# A helical minibinder against the bacterial ROM protein

The target, ROM protein: MTKQEKAALNMAKFIQAQTLLLLEKLKELNLDEMANQCERLHELSEQLHDDLKKEVDRDEQEAVE

The starting binder, 82 residues long: SLRALKRMFKRTASRIRTNINRLITMQKNSKKKSKTGESDYKELHTYFESFVKSAIKLFKKKIREAEGGEGEEEEDEDDDLN

The two are predicted to dock like this:
Amino acid sequence: MTKQEKAALNMAKFIQAQTLLLLEKLKELNLDEMANQCERLHELSEQLHDDLKKEVDRDEQEAVE
Amino acid sequence: SLRALKRMFKRTASRIRTNINRLITMQKNSKKKSKTGESDYKELHTYFESFVKSAIKLFKKKIREAEGGEGEEEEDEDDDLN
Repeated sequence: MTKQEKAALNMAKFIQAQTLLLLEKLKELNLDEMANQCERLHELSEQLHDDLKKEVDRDEQEAVE
Repeated sequence: SLRALKRMFKRTASRIRTNINRLITMQKNSKKKSKTGESDYKELHTYFESFVKSAIKLFKKKIREAEGGEGEEEEDEDDDLN
């Protein structure tokens, strides 16, 4: 895993974790409309992380081969 | 309190924004083109900015209402937009 790939994964993971933190706080405060929007934001951040993870895993598989 | 929560939200959102911008910059500078990440970055960034704007507006409204600023109607913002 390259330095750039590791940095990108760490940034995507951070975004995912922080959007989840925001979602949990909005739910605790019963700010339902904002929580729904934040849930979508979290889903987008999760998709980004998963897609980057798949790309990095594919590159590592090719390097081993 | 609502003010403390708005402050926490803005700080967290600022950190998220910084990381999104860094990812977009890294993707643009990458010699290896990622066909999956580019679309995801743009979609996330666009939605994130819209969400932040809406949330800050809502926090301002809630704080105004909670602190006895009920006479400060949303009309002030409508006047600013008009």

The site is a largely nonpolar stretch of the target's helices, bordered by charged side chains. Binder helix 1 runs along the target from Q4 to L29, helix 2 covers target L31 to D51, and the loop between them lies near target E55 and D59.

All structures and effects on binding described here come from computation, not experiment. Each design is made from the best one so far, the incumbent, and compared with it.

## The helical faces and their connecting loop

Once R15G and R22M are introduced, the predicted interaction with the target strengthens. Both sit in binder helix 1. R15 rests against target F14, which glycine hardly reaches, while methionine at 22 keeps the arginine's contact with target M11. An uncharged side chain plausibly suits that nonpolar partner better, but the two changes come together, so neither can take the credit. Both carry forward in the new incumbent.

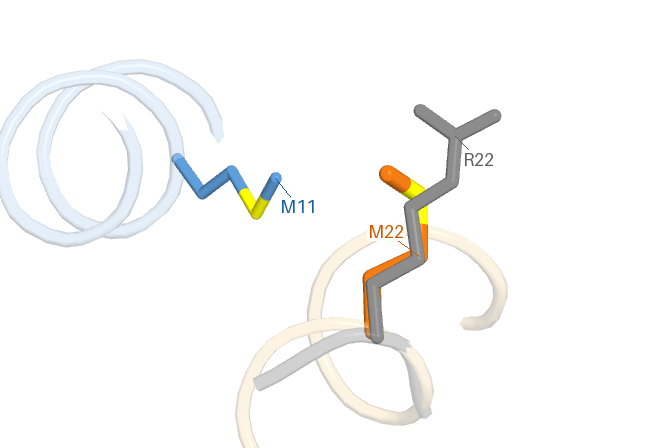
R22M beside target M11, with the old side chain gray, the new one orange and target residues blue. The close-ups each come from a single predicted structure, whose polar contacts are dashed; a bond that most other predictions lack is treated as absent in the text.

Here is what D40P and A55E do to the binder: they sharply lower its predicted affinity. In helix 2, D40 lies against target L48, close to the like charge of target D51, and A55 grazes target M34. The new complex cannot be modelled reliably. Proline may disturb the helix, or glutamate may sit poorly beside a nonpolar patch. The incumbent stays.

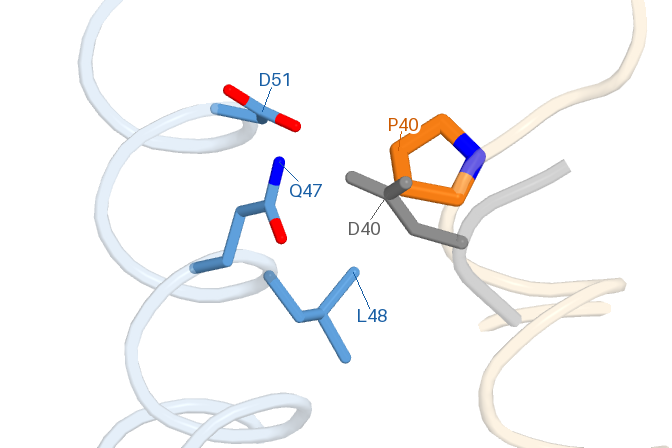
D40P with target Q47, L48 and D51.

As long as N19L and S54A are included, the binder is expected to fall far short of the incumbent. N19 in helix 1 meets target F14 and I15, and S54 in helix 2 meets target M34. Nonpolar replacements might seem natural beside such partners, yet no dependable binding arrangement emerges, so the contacts leave the loss unexplained. Both changes are dropped.

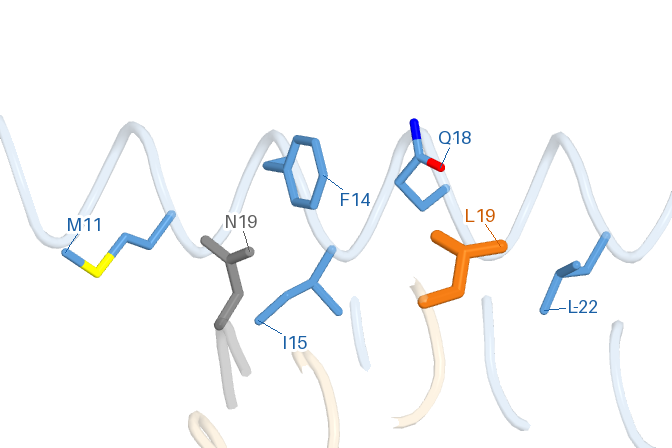
N19L overlaid on the incumbent's pose, near target M11, F14 and I15.

K32H, set against the incumbent, computes as about equivalent. The loop lysine only brushes target E55 and D59 in this model, and histidine makes no lasting contact. There seems to be little to lose, and lysine stays.

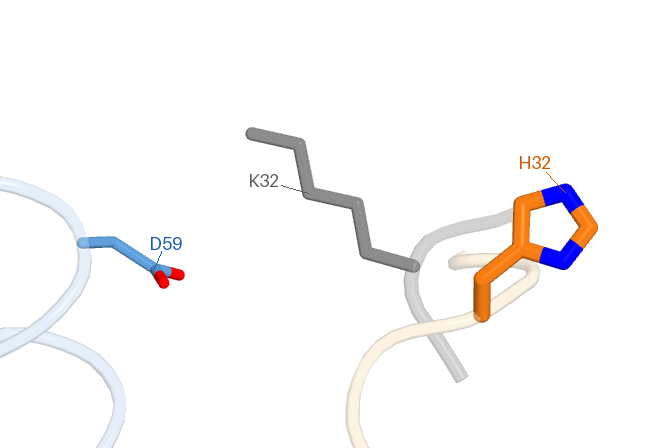
K32H with target D59.

With N19Q and F48W, the binder is expected to bind far less tightly. Binder N19 sits against target F14 and I15, and F48 in helix 2 against target L41. Both replacements are larger and may crowd the interface, although their placement is uncertain. Neither is kept. Both designs that alter N19 fare badly, but each has a second change that could be responsible.

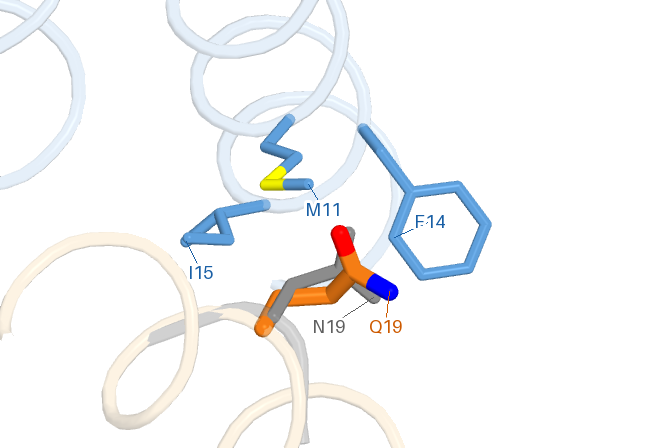
N19Q with target M11, F14 and I15.

## The middle of helix 2 and the target's M11 patch

Under L44R and K62L, predicted affinity goes down steeply. Binder L44 nestles against the target's own L44 and S45, while binder K62, farther along helix 2, touches target L31. The model finds no trustworthy placement for this design. Putting a charge into a nonpolar contact is a likely cost, though K62L may contribute. The incumbent stands.

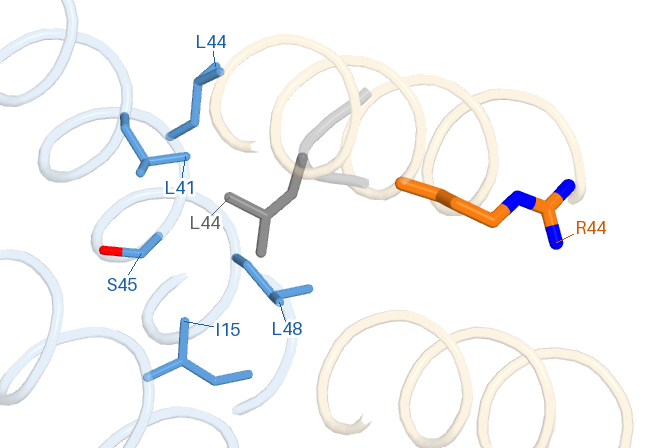
L44R overlaid on the incumbent's pose, among target I15, L41, L44, S45 and L48.

Once L44K is introduced alone, the modelled interaction weakens. The binder adopts a different pose, in which lysine forms a salt bridge with target D51 instead of lying against target L44 and S45. The new ion pair apparently cannot repay the lost packing, which suggests that this position needs a nonpolar side chain. Leucine stays.

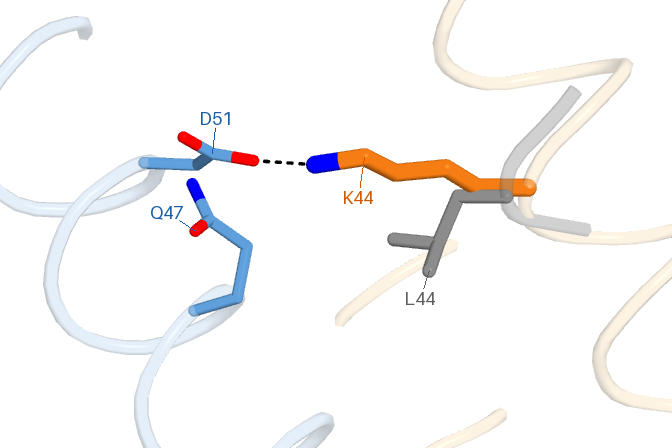
L44K with target Q47 and D51, the incumbent overlaid on this design's pose.

Here is what M22L does: it leaves predicted affinity about the same. Leucine takes over methionine's contact with target M11, so either nonpolar side chain seems to serve at this point on helix 1. The incumbent keeps M22.

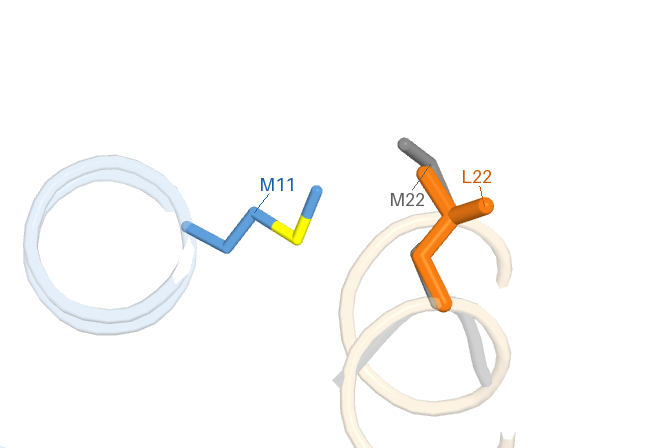
M22L beside target M11.

As long as it carries F48S and F51I, the binder is predicted to trail the incumbent badly. In helix 2, F48 contacts target L41, and F51 fills a pocket lined by target L26, M34, Q37, C38 and L41. The smaller replacements yield no reliable complex. Removing both rings probably strips away too much nonpolar surface, but their separate shares are unclear. Both phenylalanines remain.

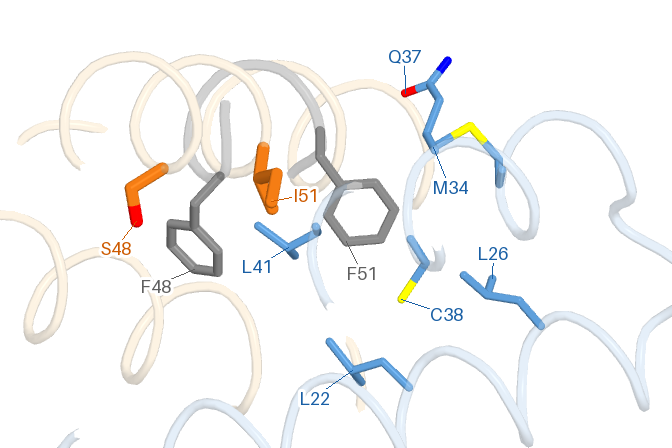
F48S and F51I overlaid on the incumbent's pose, with target L22, L26, M34, Q37, C38 and L41.

E43K versus the incumbent is roughly a computed tie. This helix 2 glutamate leans on target L44, which lysine scarcely reaches. The starting design's salt bridge from E43 to target R40 does not appear in the incumbent's model, perhaps a sign that charge matters little here. The change is not kept.

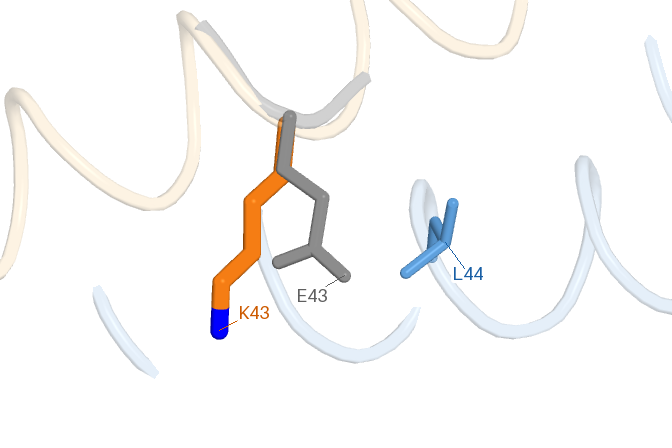
E43K beside target L44.

## Polar partners along the site

With L5D, the binder is expected to bind more tightly. Leucine, near the start of helix 1, touches target L29. Aspartate keeps that contact and also lies against target K25, forming a salt bridge with it. The charge pairing plausibly outweighs the contacts lost elsewhere, binder I16 with target T19 and binder K62 with target L31. This design becomes the incumbent.

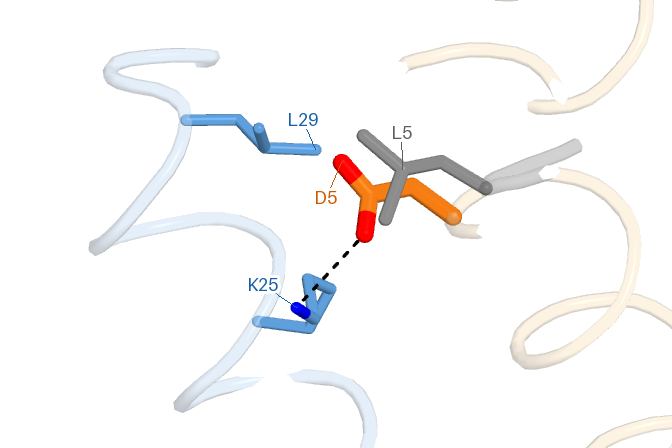
L5D with target K25 and L29.

Under Y47F, predicted affinity holds steady. Removing this helix 2 hydroxyl costs a hydrogen bond to the backbone of target Q37, but the ring still lies across target Q37, R40, L41 and L44. The ring therefore seems to do most of the work. Tyrosine stays.

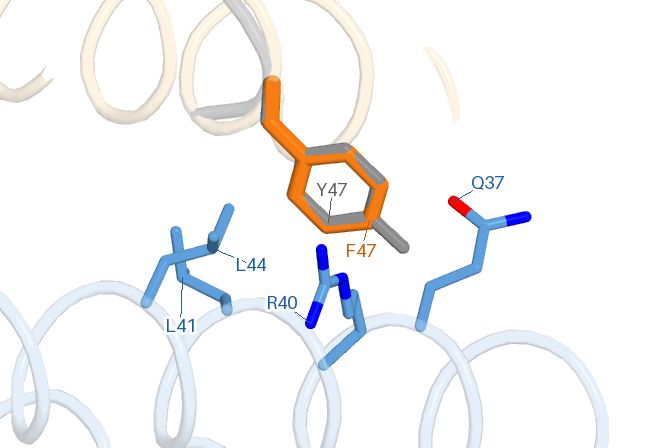
Y47F with target Q37, R40, L41 and L44.

Once D5M is introduced, the computed interaction weakens. Methionine still touches target L29 but gives up both the packing and the salt bridge with target K25, while binder I16 regains target T19. Leucine and methionine both rank below aspartate, which supports charge pairing as the advantage at position 5. D5 is retained.

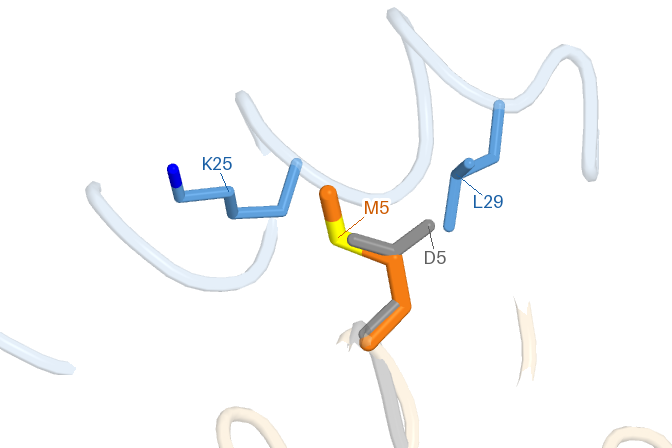
D5M with target K25 and L29.

Here is what K32R does: it keeps modelled affinity essentially unchanged. In the present incumbent, the loop lysine forms a salt bridge with target D59, whereas arginine only skims target E5. Together with K32H, this suggests that the loop's ion pair is dispensable. The incumbent is unchanged.

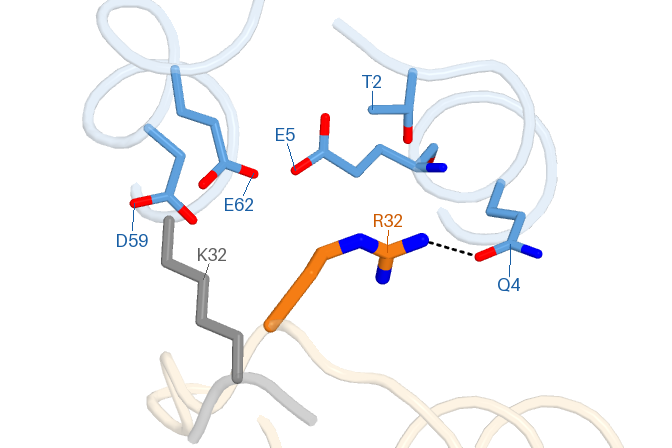
K32R with target residues including E5 and D59.

## Along the length of helix 2

As long as Y41L is included, the binder is predicted to outbind the incumbent. Leucine rests on target L48 just as tyrosine does, and binder L44 gains a contact with target L41. The smaller side chain may let the helix settle more snugly against the target's leucines. Y41L carries forward in the new incumbent.

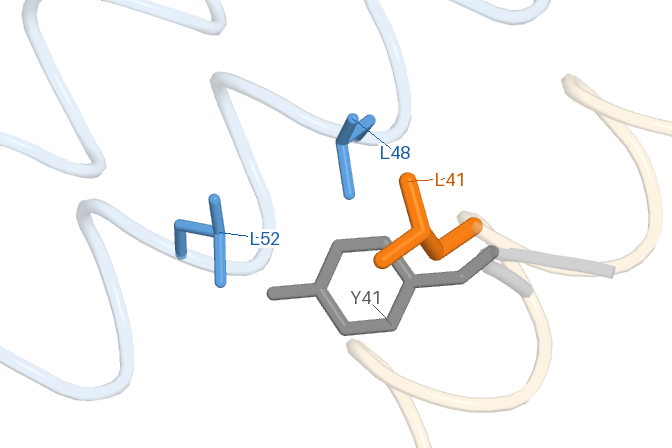
Y41L with target L48 and L52.

A55V, compared with the incumbent, comes out about level in the prediction. Valine makes fuller contact with target M34 than alanine does, but binder F51 loses its own contact with that methionine, and binder D5 no longer packs against target K25. The gain and losses may cancel. Alanine stays.

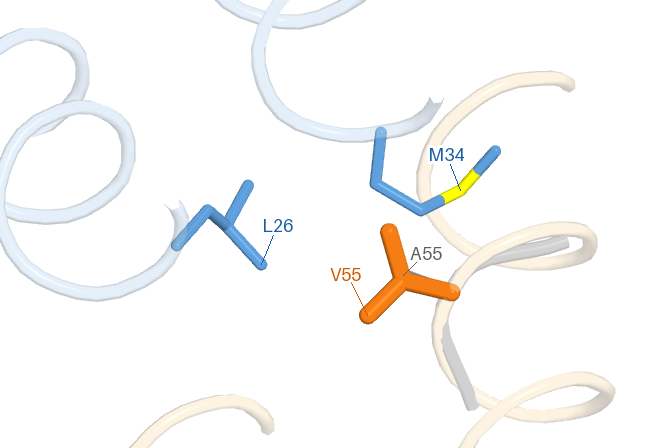
A55V with target L26 and M34.

With M8Y and F51Q, the binder is expected to bind much less tightly. In helix 1, M8 only grazes target L21 and K25, whereas tyrosine settles against that lysine. Glutamine at 51 keeps only target Q37 from the pocket that phenylalanine fills. Elsewhere, binder F9 gains target L26, while binder D5 and I16 lose packing against target K25 and I15, respectively. The vacated pocket is the likelier cause, although M8Y cannot be ruled out. Neither change is kept.

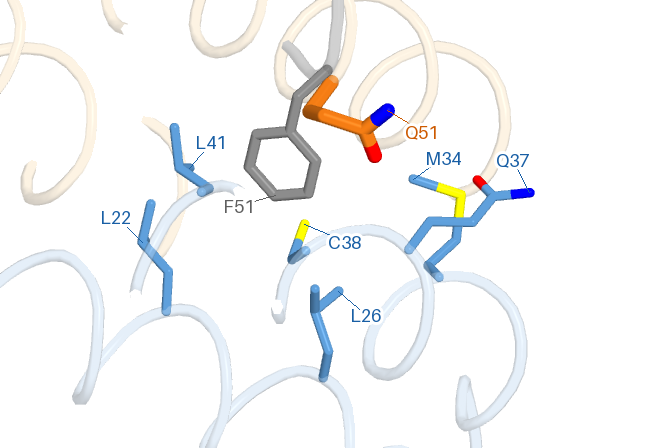
F51Q with target L22, L26, M34, Q37, C38 and L41.

Under S39K, computed affinity barely moves. Neither serine nor lysine holds a contact with the target, which probably explains the tolerance. Binder L44 picks up target I15 without evident benefit, and the incumbent stands.

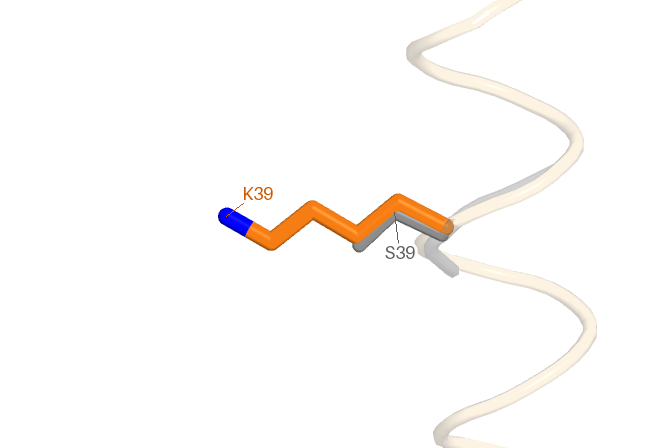
S39K, with no target residue near enough to draw.

Once F48L is introduced, the predicted interaction persists much as before. Leucine preserves the contact with target L41, binder I16 trades target I15 for T19, and binder T36 gains target E55. Position 48 apparently does not require an aromatic ring, though the incumbent keeps its phenylalanine.

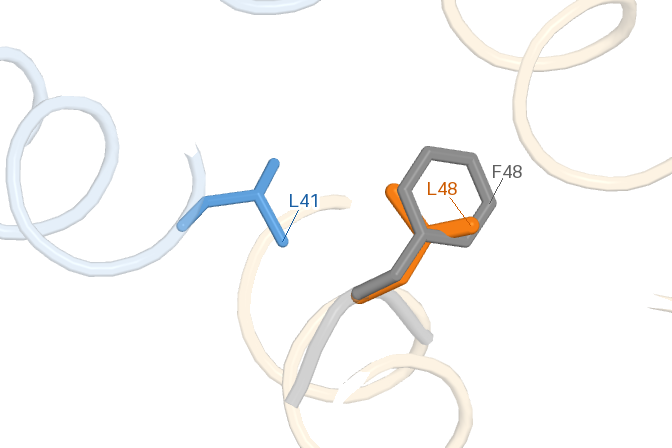
F48L beside target L41.

## The whole interface

The best design combines L5D, R15G, R22M and Y41L. Its interface is modelled with confidence, and it is predicted to bind far better than the starting binder.

Its sequence: SLRADKRMFKRTASGIRTNINMLITMQKNSKKKSKTGESDLKELHTYFESFVKSAIKLFKKKIREAEGGEGEEEEDEDDDLN

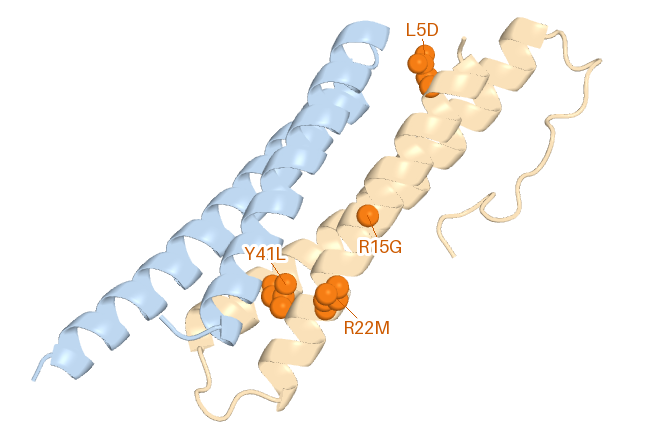
The final complex, with the target pale blue, the binder pale orange and side chains that differ from the start as orange spheres.

The predictions favor a binder with a nonpolar face on helix 2: leucines at 41 and 44, a ring at 47, phenylalanine or leucine at 48, and probably phenylalanine at 51, in the pocket between target L26, M34 and L41. On helix 1 they favor aspartate at 5, opposite target K25, and methionine or leucine at 22, against target M11, assessed alongside glycine at 15. Binder positions 32, 39 and 43 tolerate the replacements tried, and 55 accepts valine.

The predictions argue against a positive charge at binder position 44 and against trading D5 for a nonpolar side chain. More tentatively, because the evidence comes from paired changes, they also disfavor replacing the binder's N19 or F51, and placing proline at 40, serine or tryptophan at 48, or glutamate at 55.